# Substitutions in a minibinder against a Pseudonocardia lipoprotein

The target is the LppX_LprAFG lipoprotein from Pseudonocardia.

Target sequence: MRSSRLLTTVAAVALLLPGCSGAPGGPAGELPAATDLLSRSAAAMARLTSVGMDVLVDPGLTNVPVRGATGSLTASGDAVGSATVTEGDAPVELEFVVVGGSIYLKGPTGGFSPPIPVSLAAAFYDPTAALDPRRGLARLLATATPGGAPAREIADGIDSYRVPAAFGPDTVATLAPGVRGTVNGVLWIDVATSRLVKAELQVPGGPGGATGPVTVRLRDFDAPVTVTAPV

Starting binder: SIEEIFDAILDRYTPEQRDVFVLVLRQYLKVRSDDPEVQALLARSERGDSRFRLRPEATEAIIRAIEKQEELRAILREIARQLEAR

All structures and effects here are computed rather than measured, with each effect taken from a comparison of how predicted interfaces score.

## Around the target's short helix

The first candidate, p.Val31Glu/p.Ile79Met, is predicted to improve binding over the starting design. In binder helix 2, Glu31 keeps valine's contact with target Ala123 but gives up Pro177. In helix 5, Met79 still rests on target Pro117 and also reaches Ile116, as suits a longer nonpolar side chain. Binder Asp49 also ceases to lie near the like charge of target Glu87. Any of these changes could contribute, and both substitutions are carried forward as the running best.

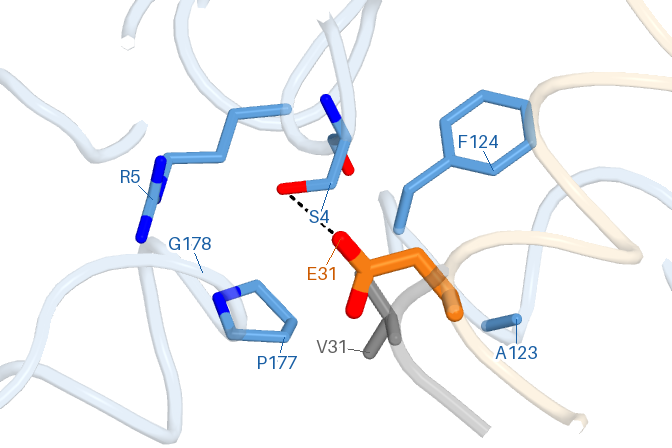
The p.Val31Glu site near target Ala123, Phe124 and Pro177, with the old side chain gray, the new one orange and target residues blue. In every panel, a dashed line is a polar contact in that particular model; a bond that most other predictions lack is treated as absent in the text.

The candidate p.Tyr28Trp/p.Arg32Phe scores level with the running best. Trp28 lies against target Leu120 as tyrosine does. Phe32 covers target Ala122 and Ala123, where arginine only grazes Ala123. The extra aromatic surface brings no net advantage, and neither substitution is kept.

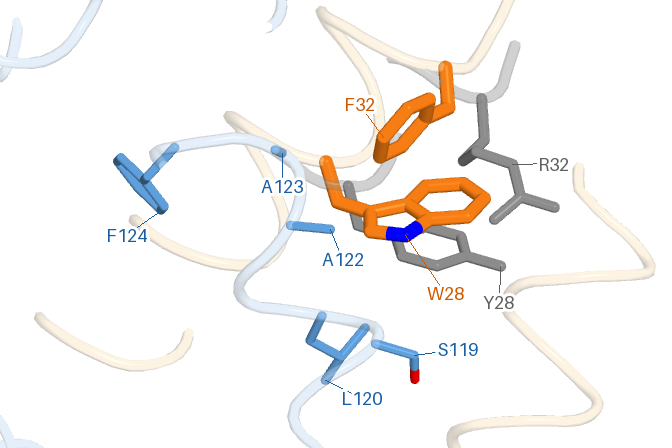
The p.Tyr28Trp/p.Arg32Phe sites with target Leu120, Ala122 and Ala123.

## The binder's second and fifth helices

With p.Glu16Gln/p.Gln17Tyr comes a large predicted loss. In the running best, Glu16 sits against target Gly107 and Thr109, hydrogen bonding to Thr109 and to the backbone of Thr109 and Gly110. Gln16 holds no stable contact. Tyr17 trades glutamine's bonds to the target backbone at Gly111 and Phe112 for one at Gly107, and touches Lys106 as well as Ser113. Disrupting the polar network on this loop is the likely cost, though the two effects cannot be separated.

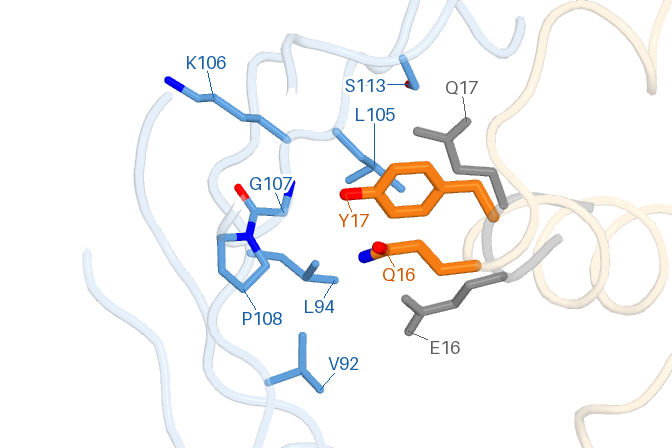
The p.Glu16Gln/p.Gln17Tyr sites near target Lys106, Gly107 and Ser113, with the old binder overlaid on the new pose.

The pair p.Phe21Met/p.Glu46Asn is predicted to weaken binding. Binder Phe21 spans target Ile116 and Leu120, whereas Met21 reaches only Ile116. In helix 3, Asn46 brushes target Glu87 and Gly88, where glutamate has no lasting contact. Losing the broad ring from a nonpolar patch seems the likelier cause.

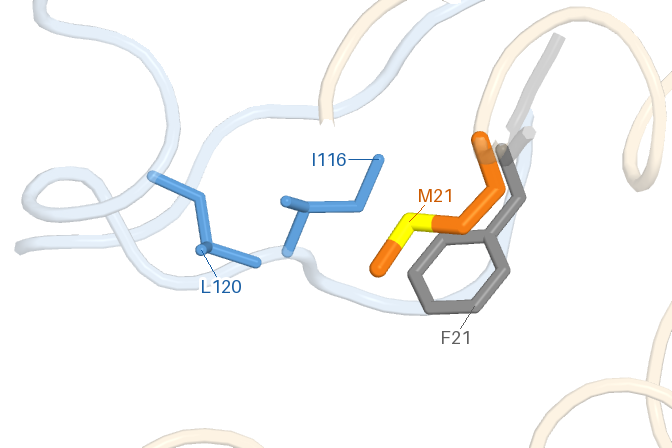
The p.Phe21Met site with target Ile116 and Leu120.

For p.Gln27Ile/p.Arg86Trp, the score is essentially unchanged. Ile27 adds target Pro65 to the existing contact with Phe124. At the binder's C terminus, Trp86 keeps target Pro115 and adds Pro114 and Val231. Wider contact again fails to register as a gain, and the running best stands.

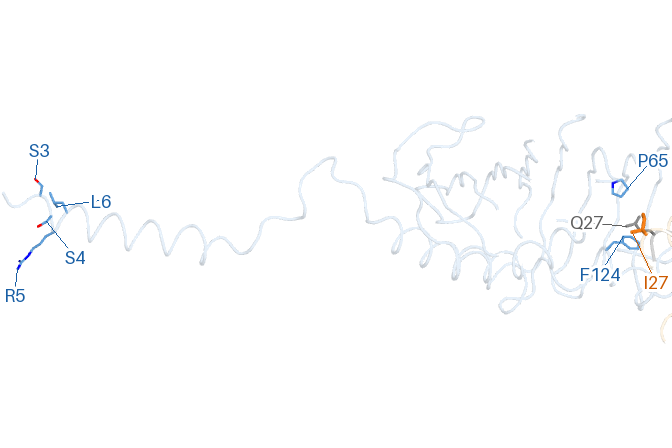
The p.Gln27Ile site with target Pro65 and Phe124.

The candidate p.Leu23Lys/p.Ile75Lys scores below the running best. Lys23 turns leucine's packing against target Glu87 into a salt bridge. Lys75 hydrogen bonds to target Ser119 but abandons isoleucine's packing on Ser119 and Leu120. Binder Gln17 also exchanges a target backbone bond at Phe112 for one at Leu105. The new polar pairings probably do not repay the lost packing and the cost of stripping water from charged groups.

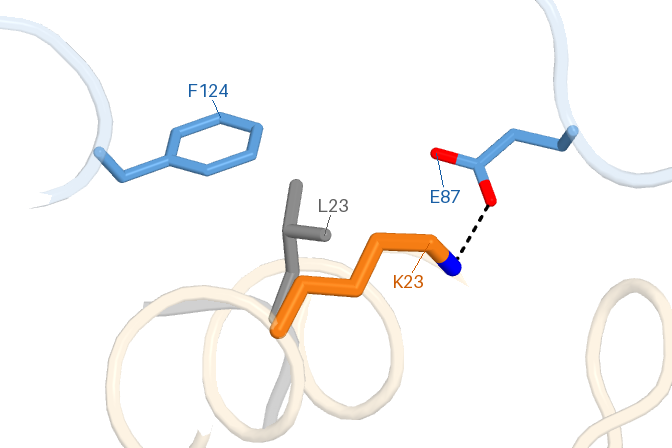
The p.Leu23Lys site with target Glu87 and Phe124, with the old binder overlaid on the new pose.

## The middle of the binder's second helix

The single substitution p.Val20Ile gives a predicted gain. Both side chains sit on Leu94 and Leu105 in the target's strands. Since the partners are the same, isoleucine's extra methylene presumably fills the space over these leucines more snugly. Ile20 joins the running best.

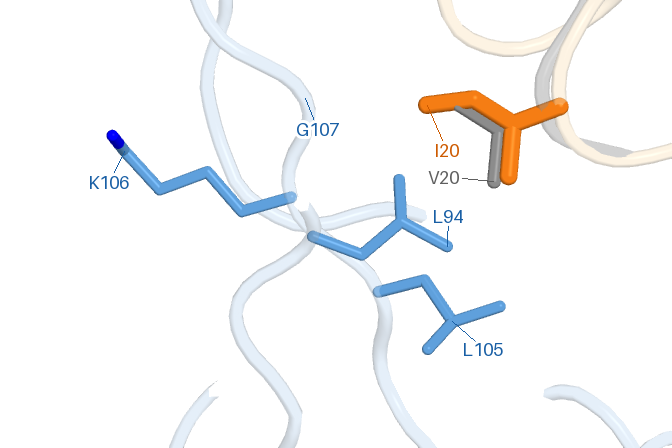
The p.Val20Ile site with target Leu94 and Leu105.

Next, p.Val24Tyr/p.Leu83Ile leaves predicted binding about the same. Tyr24 keeps target Phe124 but swaps Leu120 for Ile116 and Ala121. Ile83 settles on target Pro114, which leucine only skims. Meanwhile, binder Glu16 loses part of its hold on the target loop, while Arg12, Tyr13 and Gln17 gain contacts. These changes may offset one another, and the pair is not retained.

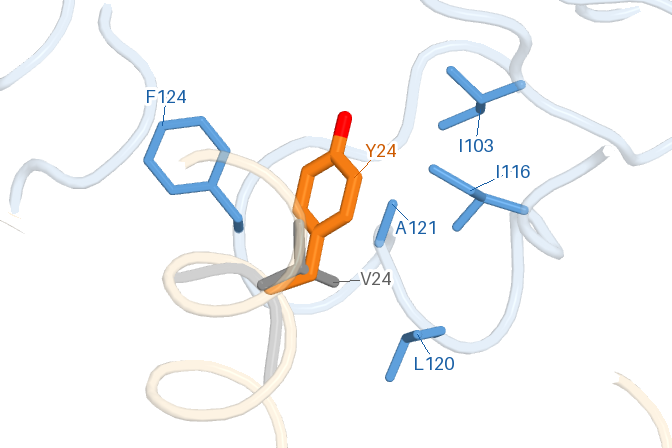
The p.Val24Tyr site among target Ile116, Leu120, Ala121 and Phe124, with the old binder overlaid on the new pose.

The combination p.Leu23Met/p.Val24Asn is far inferior by the score. In the running best, Leu23 touches target Glu87 and Phe124, and Val24 touches Leu120 and Phe124. The candidate cannot be placed on the target with confidence, so its contacts cannot be read. A polar amide facing this hydrophobic patch is a plausible cause, but Met23 may share responsibility.

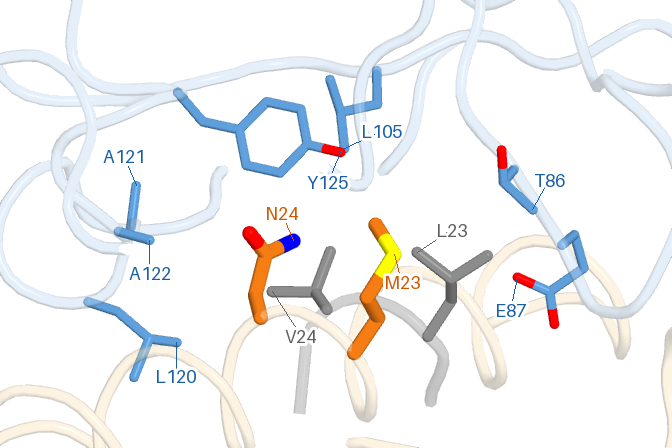
The p.Leu23Met/p.Val24Asn sites with target Glu87, Leu120 and Tyr125.

## Outward positions and the length of helix 2

On its own, p.Arg73Ala is predicted to impair binding. Neither side chain at this helix 5 position has a persistent target contact, although binder Leu23 loses its contact with target Phe124. An indirect effect on the binder's shape is possible, but the local contacts do not explain the result.

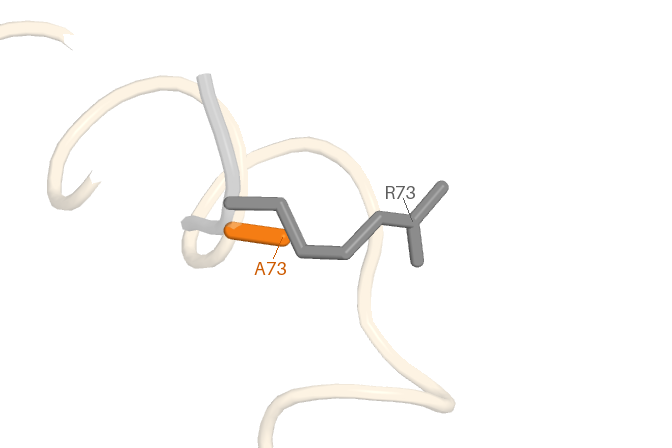
The p.Arg73Ala site, with no target residue near enough to be drawn.

The candidate p.Glu16Thr scores far below the running best. Thr16 retains none of glutamate's packing or hydrogen bonds on the target's Gly107–Gly110 loop. Binder Arg26 also loses its salt bridge to target Glu87, and Met79 leaves target Ile116. This substitution isolates position 16. Since glutamine also fails to hold the loop, the site probably needs the charged carboxylate as well as its reach.

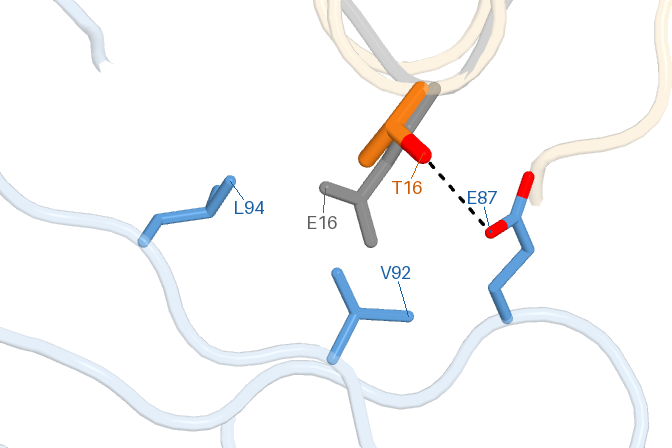
The p.Glu16Thr site with target Glu87, Val92 and Leu94, with the old binder overlaid on the new pose.

A predicted loss follows p.Tyr28Lys. Lys28 still touches target Leu120 and even adds a hydrogen bond to the backbone of Ser119. Given that tryptophan is tolerated here in an earlier pair, an aromatic face probably covers the leucine better than a flexible, charged chain does.

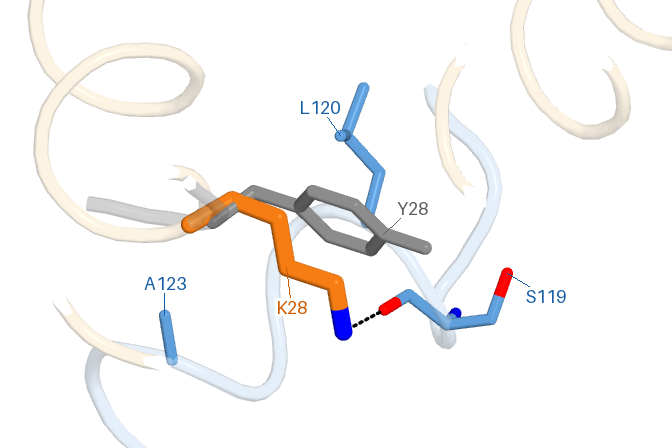
The p.Tyr28Lys site with target Ser119, Leu120 and Ala123.

The pair p.Glu31Gln/p.Ile63Val ties approximately with the running best and is set aside. Gln31 stays on target Ala123 and adds a hydrogen bond to the backbone of Gly178. Position 63, in helix 4, has no regular target contact with either side chain. A negative charge at binder position 31 therefore appears dispensable.

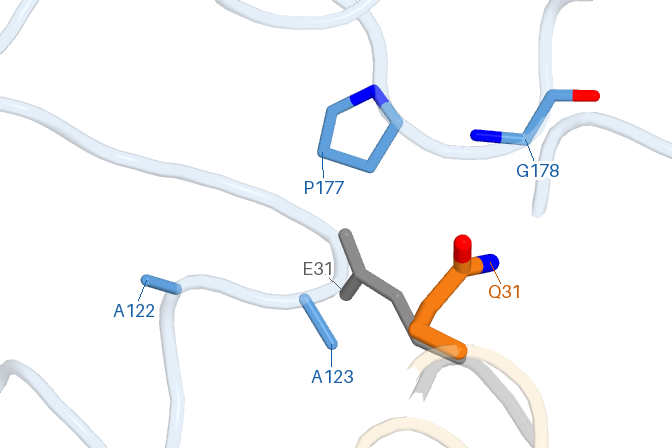
The p.Glu31Gln site with target Ala123, Pro177 and Gly178.

The candidate p.Val24Ser/p.Arg86Glu is predicted to weaken binding greatly. Ser24 makes only glancing contact with target Leu120 and Phe124, and Glu86 loses arginine's contact with target Pro115. The binder shifts, and Glu16 loses its bonds to the target backbone at Thr109 and Gly110, despite new contacts from neighboring binder residues. Together with the asparagine candidate, this suggests that position 24 needs hydrophobic surface, although neither candidate changes that position alone.

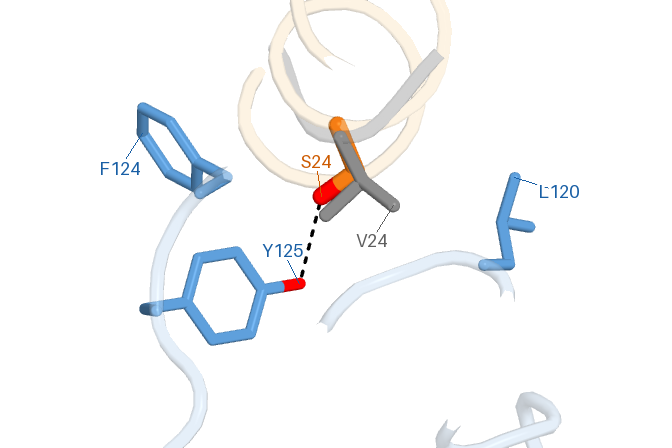
The p.Val24Ser site with target Leu120, Phe124 and Tyr125, with the old binder overlaid on the new pose.

## The binder's loops and helix ends

The candidate p.Arg12Tyr/p.Tyr13Phe is superior by the score. In helix 1, Tyr12 skims target Pro114 just as arginine does. In the adjoining loop, Phe13 extends from target Pro114 to Ser113 and Ile116, and binder Ile75 gains target Pro117. Without a hydroxyl, the ring may settle more readily against this largely nonpolar stretch. The contacts point to position 13, but the gain belongs to the pair, and both enter the running best.

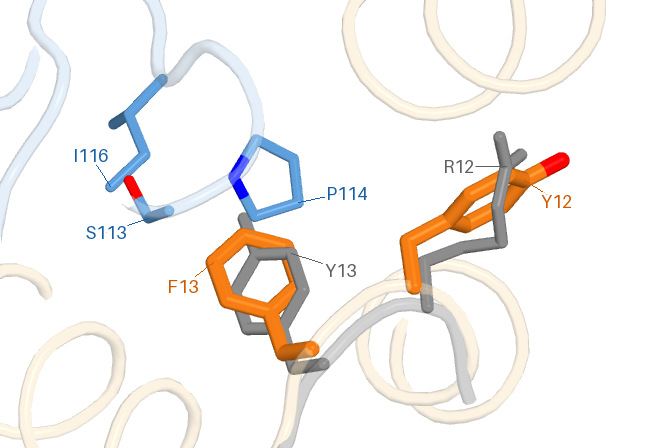
The p.Arg12Tyr/p.Tyr13Phe sites with target Ser113, Pro114 and Ile116.

With p.Phe13Tyr/p.Arg86Leu, the design scores below the running best. The restored Tyr13 touches only target Pro114, while Leu86 keeps the contact with target Pro115. Binder Gln27 also loses target Ala123. This supports a preference for phenylalanine at position 13, with the caveat that Leu86 may contribute.

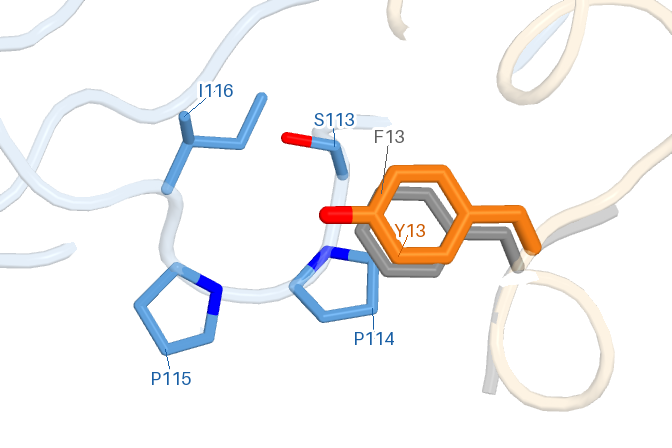
The p.Phe13Tyr site with target Ser113, Pro114, Pro115 and Ile116.

The pair p.Glu46Arg/p.Ser50Gln produces no appreciable predicted change and is not adopted. Position 46 makes no sustained target contact with either charge. Gln50 drops serine's faint contacts with target Glu87, Asp89 and Ala90, while binder Arg26 gains packing on Glu87. Both substituted positions appear peripheral.

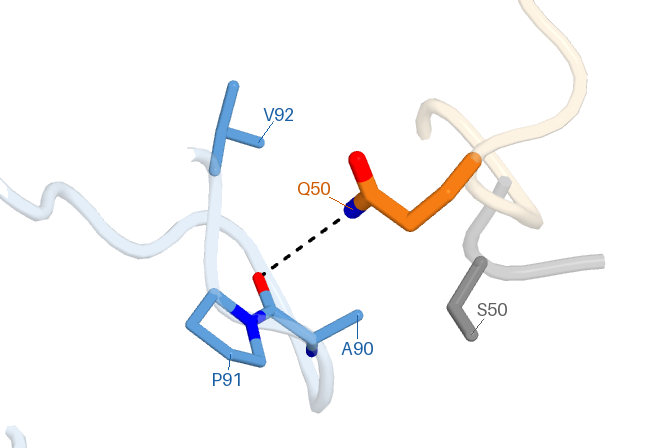
The p.Ser50Gln site near target Ala90, Pro91 and Val92, with the old binder overlaid on the new pose.

## What the predictions favor

The best design overall carries p.Arg12Tyr/p.Tyr13Phe/p.Val20Ile/p.Val31Glu/p.Ile79Met. It scores far above the starting design, and its interface is predicted with confidence.

Final binder: SIEEIFDAILDYFTPEQRDIFVLVLRQYLKERSDDPEVQALLARSERGDSRFRLRPEATEAIIRAIEKQEELRAILREMARQLEAR

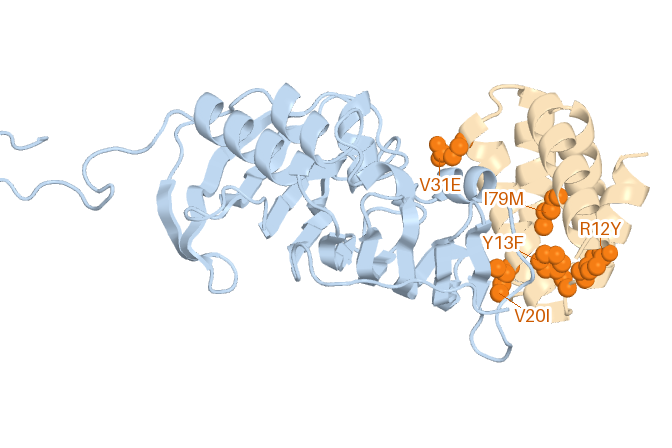
The final complex, with the target pale blue, the binder pale orange and the side chains that differ from the start as orange spheres.

The predictions favor a binder whose second helix has a polar anchor at one end and hydrophobic packing along its face. The anchor is Glu16, bonded to the target's Thr109–Gly110 turn, with Gln17 bonded to the target backbone beside it. Further along, binder Arg26 pairs with target Glu87.

For the hydrophobic face, the favored side chains are isoleucine at position 20 over target Leu94 and Leu105, phenylalanine at 21 against Ile116, and valine at 24 against Leu120 and Phe124. Binder Leu23 adds to the cover of Phe124, while Leu25 and an aromatic residue at 28 cover Leu120. The target's Ser113–Pro117 stretch appears to suit nonpolar partners, supplied by binder Phe13, Ile75 and Met79.

The predictions argue against replacing Glu16, placing small polar residues at 24, or trading nonpolar packing for lysine, even when the lysine gains a hydrogen bond or salt bridge. Added bulk at binder positions 32 and 86 shows no benefit in the pairs tried. Arg73 is best retained, although it makes no stable contact with the target.